# Designing a minibinder against a LytR/AlgR family response regulator

A leucine ends the target chain, offering a binder both a hydrophobic side chain and backbone groups for hydrogen bonding. The target is a LytR/AlgR family response regulator transcription factor from Fournierella sp., and the binder is a helical protein of 74 residues.

Target sequence: MRFAVCDDQQKFVDRTLEELRRYVTHRGETFEGEGFTDPEQFAARCWQELFDAIVLDVEMPKKNGIKTAQEIHAAQPKTPIIFMTSFLQYGPESLKVNAFRYVLKQNFEVDFPDALDALWEMKFPRRDTLCLDVKSERQEFELGKILSIEIQAHILILWLEGEQQPVFAKGPTLKKLAKELETKGFVRPHNSFLINMAHISHVEKDRFVLDNGQIIQGSQRYYVEARRRYVLWKGERL

Starting binder: MDELVRLMSRMMSEEKAREYLAFLEQLAEAGVPRDDFAEVIEIIMDRNAEHGGVSPEELREIAEALLEMYDRSQ

Predicted structure:
């Protein structure tokens, strides 16, 4: 990840770059940082180099940080800007320049890590996953790639997109999985099955047909509600 | 079938109208209860009604035509 830091005081530039380096490397990413004390040199650099994020002091003697941010927005309109300030009075104008967060300098130790957490979530959004034990190892499965989950005895059988063999796993009961996954695009057509609505090809009288050709017979107890959830979910998405 | 596409095309593209109709035909063939079918129609109408200046009378006409298609398939 590449950062630029602009503050008229070199000491704050160095402190901010060190915190960024610590934060980024702790999370296993490569850190590259450039520091600037001159807003004109910083603005010129932004026409030459794309940054993943910018940390910018609002209160610089020779040039207002909001005006500097307006120039940066012209060069890099999608690059998030974290403003550093001693006061909260700059809110309205910052809305015009892709302000991502404000950090109070007196609260740096709390506010800056919080801003970085929000930035990290934006750059690396958590994918919805299911964690299960496969051969005594914890594994993560992307929910969008799961077609169906079947339970036989105490073993979960997962059919995955693009795979010709199922995965056998240990984990929670199907009832607990159903509660966890029902808000994440899964339905329960049978006490032994969960299916991903995104991988249903179509419904038939008493069964679901999945995109991989798998046929899931519904049970009397579960099928009607599962079908209703699917048809409404599909109607919302077309 | 082409008449239903034309009616729905007052609120959406012809391509989207054909996609919705294929889905609705599948639901009717699968024996989805009439009340659930009608609820899907309402979802489709709600999502598309603000575009193209479609009147309440036109929305009712389209919905009735879709329900008639369902009834004939039963």
């Amino acid at each position: 990840m590449r950062f630029a830091v602009c503050d008229d005081q070199q000491k704050f530039v160095d402190r901010t770059l060190e915190e960024l380096r610590r934060y980024v490397t702790h999370r296993g990413e490569t850190f590259e940082g450039e520091g600037f004390t001159d807003p004109e040199q910083f603005a010129a650099r932004c026409w030459q180099e794309l940054f993943d994020a910018i940390v910018l002091d609002v209160e610089m003697p020779k040039k207002n940080g909001i005006k500097t941010a307006q120039e940066i927005h012209a060069a890099q309109p999608k690059t998030p800007i974290i403003f550093m300030t001693s006061f909260l009075q700059y809110g309205p104008e910052s809305l015009k320049v892709n302000a991502f967060r404000y950090v109070l300098k007196q609260n740096f130790e709390v506010d800056f890590p919080d801003a970085l957490d929000a930035l990290w979530e934006m750059k690396f959004p958590r994918r919805d996953t299911l964690c299960l034990d496969v051969k005594s190892e914890r594994q993560e499965f992307e929910l969008g790639k799961i077609l169906s989950i079947e339970i036989q005895a105490h073993i979960l059988i997962l059919w995955l997109e693009g795979e010709q063999q199922p995965v056998f796993a240990k984990g929670p009961t199907l009832k607990k999985l159903a509660k966890e996954l029902e808000t994440k695009g899964f339905v329960r057509p049978h006490n032994s099955f969960l299916i991903n609505m995104a991988h249903i090809s179509h419904v038939e009288k008493d069964r679901f047909v999945l995109d991989n050709g798998q046929i899931i017979q519904g049970s009397q107890r579960y099928y009607v509600e599962a079908r209703r959830r699917y048809v409404l979910w599909k109607g919302e998405r077309l | 079938m082409d008449e239903l596409v034309r009616l729905m095309s007052r609120m959406m593209s012809e391509e989207k109208a054909r996609e919705y109709l294929a889905f609705l035909e599948q639901l009717a063939e699968a024996g989805v209860p009439r009340d659930d079918f009608a609820e899907v129609i309402e979802i489709i109408m709600d999502r598309n009604a603000e575009h193209g200046g479609v009147s309440p009378e036109e929305l009712r006409e389209i919905a009735e035509a879709l329900l008639e298609m369902y009834d004939r398939s039963q």

Nothing here comes from an experiment: all structures and effects on binding are computed.

At the start, the binder's helix 2 lies against target V203, E204, V231, K234 and the terminal L238, while helix 3 runs along the target from R228 to L238. Each trial mutates the parent sequence, meaning the best design so far.

## Trial 1

What does F23W+Q26N+R47K+E50S do to the starting binder?

Predicted affinity is about the same, so the parent sequence stays. On helix 2, W23 keeps phenylalanine's packing against target V231, K234 and L238 and adds a hydrogen bond to Y230, while N26 bonds to the target's V203 backbone. On helix 3, K47 loses arginine's bond to target G235, and I43 leaves target L232. Gains and losses may cancel.

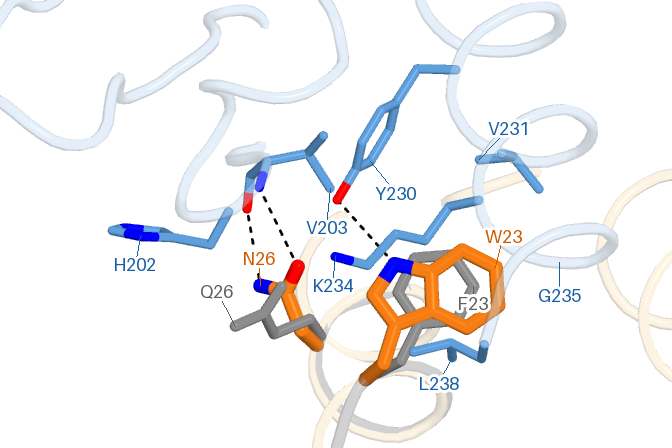
F23W+Q26N near target V203, Y230 and V231, with old side chains gray, new ones orange and target residues blue. In every panel, a dashed line is a polar contact in that particular model; only those that persist from model to model count as bonds in the text.

## Trial 2

How does K16Q+Y20R+L27Q+E39L fare?

It is a far poorer predicted binder and cannot be placed reliably on the target. In the parent sequence, Y20 bonds to the backbone of target L238, L27 rests on target V231, and E39 pairs with target R228. Putting polar glutamine against valine may be costly, but no single mutation can be blamed.

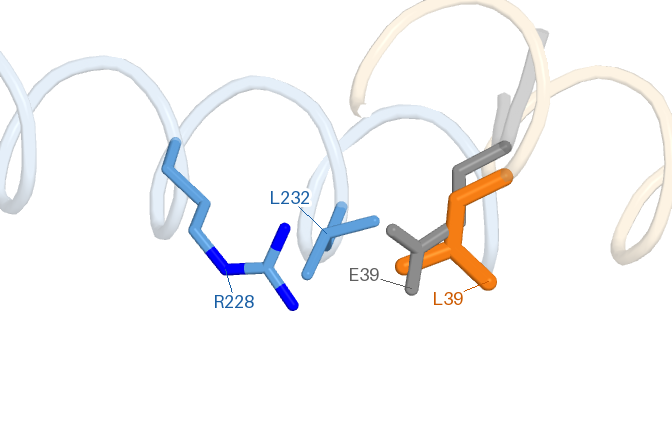
E39L beside target R228 and L232.

## Trial 3

What follows from E19G+F23H+L27I+E39Q?

Predicted affinity falls sharply. I27 still meets target V231, and Q39 replaces the salt bridge to target R228 with a hydrogen bond. G19, however, nearly loses target L238, and binder R47 loses its bond to that residue. H23 keeps phenylalanine's partners and bonds to the target's V231 backbone, though its smaller, polar ring may suit this hydrophobic patch less well.

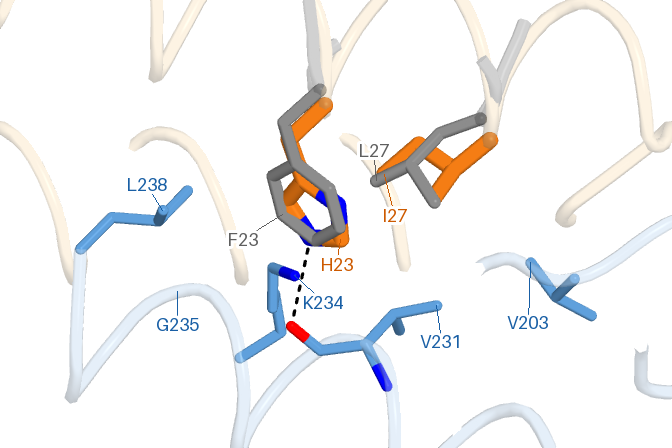
F23H+L27I with target V231, K234 and L238.

## Trial 4

Is E19A+F23L expected to help or hurt?

It is expected to hurt badly, and no dependable bound structure emerges. Both original side chains lie against target L238, with F23 also covering target V231 and K234. Shortening them together plausibly leaves this patch underfilled.

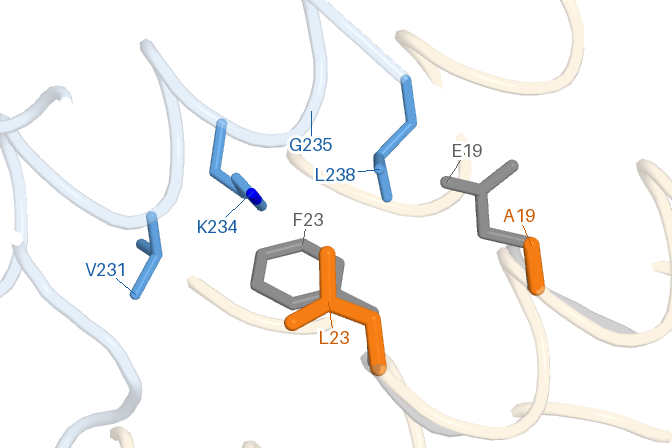
E19A+F23L overlaid on the parent's pose, near target V231, K234 and L238.

## Trial 5

What is the effect of E39R+G52A on helix 3?

The variant is predicted to bind more tightly and becomes the parent sequence. R39 gives up the salt bridge to target R228 but stays against target L232, which binder I43 leaves. Position 52 makes no lasting contact before or after. These contacts do not explain the gain, although alanine generally stabilizes a helix better than glycine.

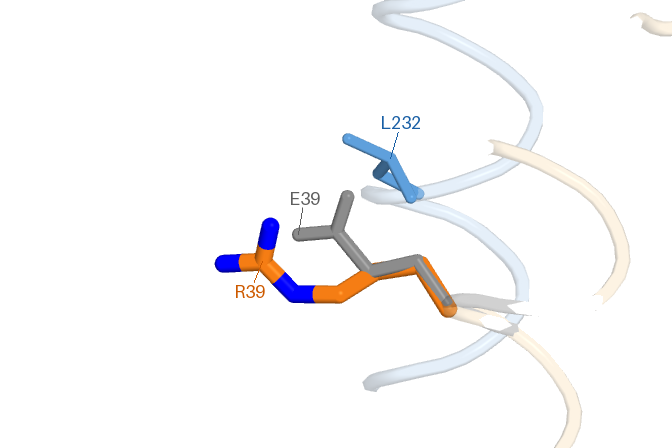
E39R next to target L232.

## Trial 6

How does Y20I+E50N compare with the parent sequence?

It is superior by the score, and both mutations carry forward. The binder shifts, with I20 still against target L238 and N50 now grazing target W47 and A74. The hydrogen bonds from binder Y20 and K16 to the target's L238 backbone disappear, so they seem dispensable. The source of the gain is unclear.

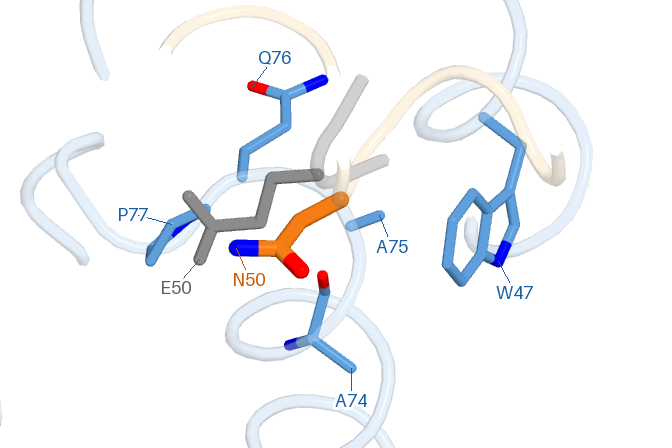
E50N near target W47 and A74.

## Trial 7

Which way does E19F+N50V move predicted affinity?

It falls steeply. F19 meets target L238 as glutamate does, while V50 loses asparagine's faint contacts. The binder moves: I44 gains target L238, but F23 leaves target V231, and Q26 loses the bond it makes to the target's V203 backbone in the parent sequence. Unseating helix 2 may account for the drop.

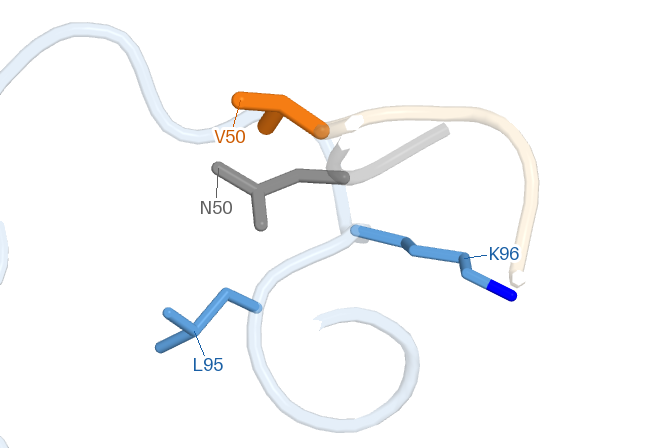
N50V with target L95 and K96.

## Trial 8

What happens with P33D+N50D?

The variant is about level by the score and is not kept. Loop position 33 only brushes target R227 with either side chain, and D50 loses marginal contacts with target W47 and A74. Both positions appear peripheral.

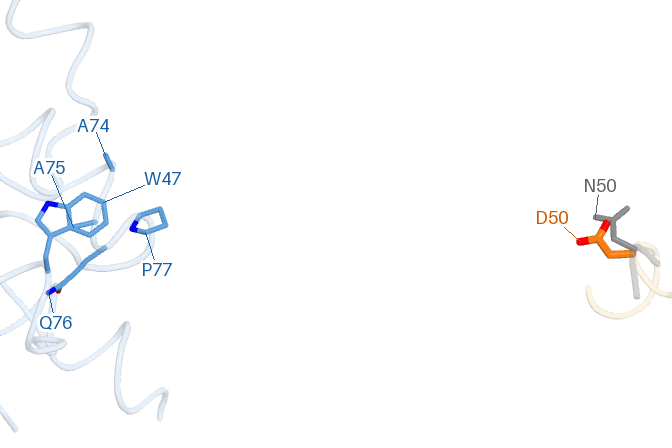
N50D near target W47 and A74.

## Trial 9

What does M12A+Q26E+L27I+E58Q bring?

It gives a better predicted binder, which becomes the parent sequence. E26 preserves glutamine's packing against target H202 and V203 and its bond to the V203 backbone, while I27 stays on target V231. As the binder shifts, A12 skims target L95 and I20 loosens from target L238; position 58 remains outside the interface. With contacts so similar, no one mutation earns the credit.

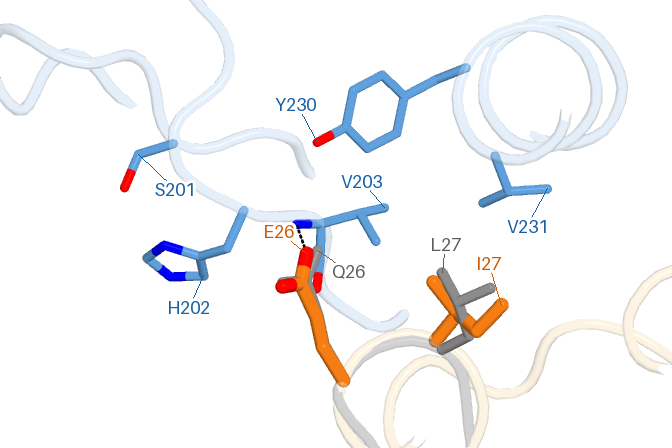
Q26E+L27I with target H202, V203 and V231.

## Trial 10

How does the design respond to E26L+R47W?

It is predicted to bind far more weakly. L26 cannot form glutamate's hydrogen bond to the target's V203 backbone. Binder W47 loses arginine's bonds to the backbone of target E236 and L238, keeping only a glancing contact with L238. Losing polar anchors on both helices probably explains the drop and the accompanying shift in position.

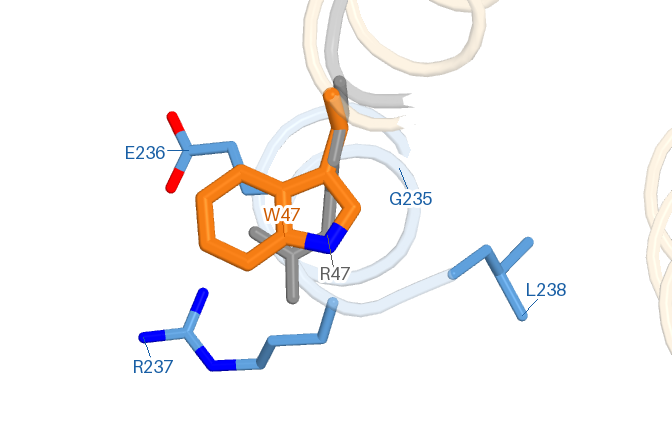
R47W beside target G235, E236, R237 and L238.

## Trial 11

Where does I27Y+A30K+D36N+I44A stand?

It is far inferior by the score, and its placement is uncertain. In the parent sequence, I27 meets target V231 and A30 sits close to target V203, E204 and R227, so bulkier replacements may crowd the site. The D36 salt bridge and I44 packing are also at stake, leaving the cause unresolved.

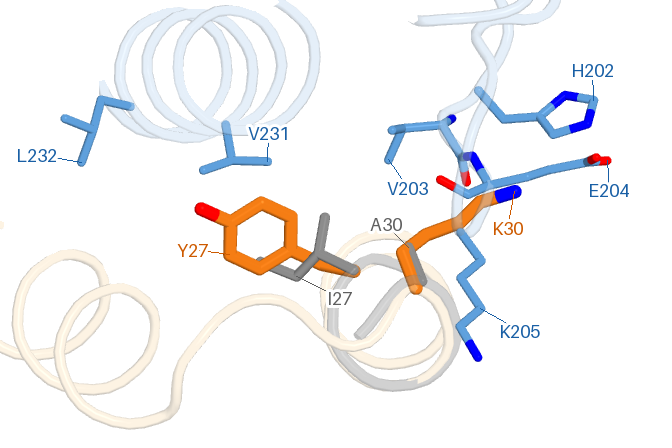
I27Y+A30K overlaid on the parent's pose, near target V203, E204 and V231.

## Trial 12

What comes of R47N+G53K?

Predicted affinity holds roughly steady, and the parent sequence stays. N47 lacks arginine's packing against target E236 and R237, but bonds to the backbone of G235, E236 and L238. Loop residue K53 merely grazes target Q48. Backbone hydrogen bonding thus seems more important at position 47 than length or charge.

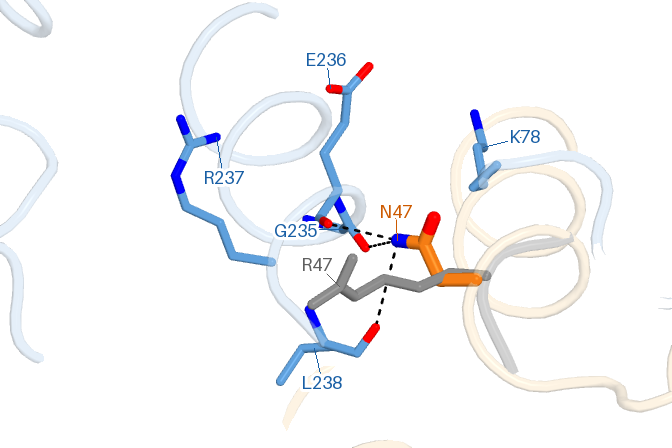
R47N with target G235, E236 and L238.

## Trial 13

How does E26L+A52W turn out?

It is a poorer predicted binder. W52 gains packing against target P92, but L26 again loses the bond to target V203 and scarcely reaches H202. The decline is smaller than in trial 10, which shares E26L, suggesting that R47W adds harm there or A52W partly compensates here.

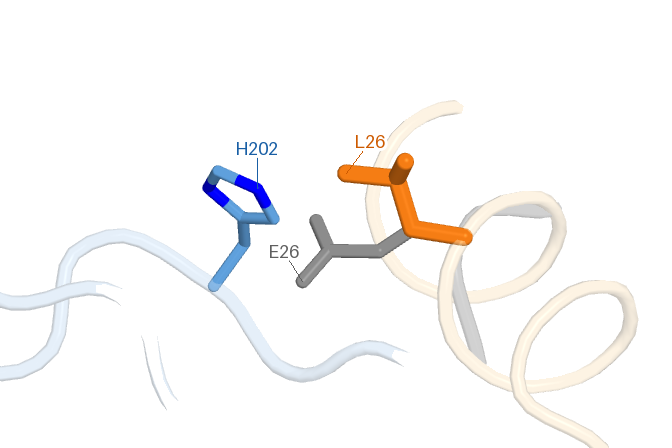
E26L beside target H202.

## Trial 14

Is R10F+I20V+E26D+D36K predicted to bind more tightly or more weakly?

It is predicted to bind more weakly. V20 settles against target L238, but D26 loses the bond to target V203, perhaps for lack of reach. K36 loses the salt bridge to target R228 and may repel it. Binder R39 also leaves target L232, and F10 makes no lasting contact.

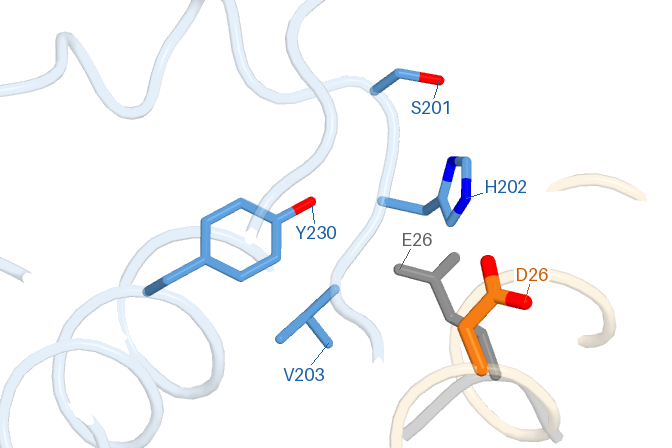
E26D near target H202, V203 and Y230.

## Trial 15

What is the result of D36T+I44A?

It is expected to make little difference and is not adopted. T36 gives up the salt bridge to target R228, and A44 loses most contact with target G235 and L238. Binder I20 regains L238, which may compensate. This tolerance points to I27Y or A30K as the likelier trouble in trial 11.

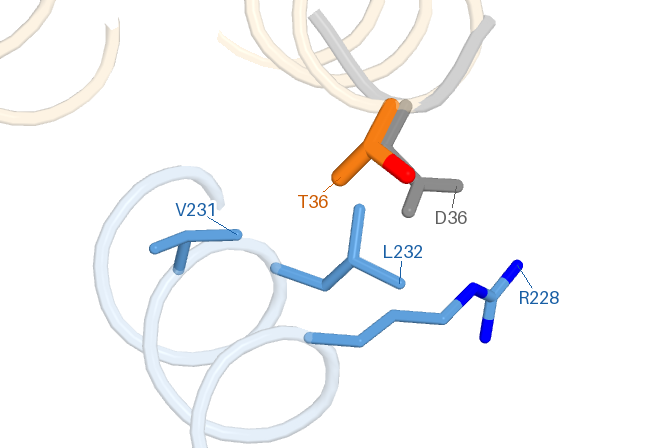
D36T with target R228, V231 and L232.

## The best design and what the target favors

The best design comes from trial 9 and is a far better predicted binder than the start. It carries M12A+Y20I+Q26E+L27I+E39R+E50N+G52A+E58Q, and its interface is modelled with confidence.

Final binder: MDELVRLMSRMASEEKAREILAFLEEIAEAGVPRDDFARVIEIIMDRNANHAGVSPEQLREIAEALLEMYDRSQ

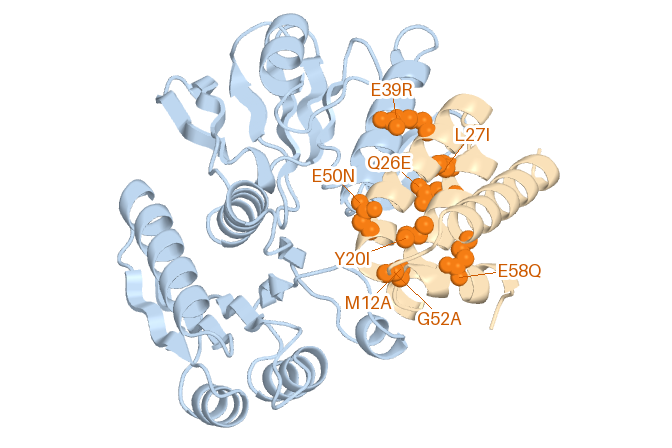
The final complex, with the target pale blue, the binder pale orange and side chains that differ from the start as orange spheres.

Because every trial combines mutations, preferences at single positions are inferences. The predictions favor hydrophobic cover for the patch formed by target V231, K234 and L238: a large aromatic, F or W, at binder position 23, flanked by I or L at 27 and by V40. They also favor keeping E19 against target L238, since every variant replacing it fares far worse.

On either side, they favor hydrogen bonds to the target backbone. E, Q or N at binder position 26 can reach target V203, and R, K or N at 47 can hold target E236 and L238. Salt bridges to target R228 appear individually dispensable.

The predictions disfavor designs with a smaller side chain at binder position 23, leucine or aspartate at 26, glutamine or tyrosine at 27, lysine at 30 or 36, or tryptophan at 47.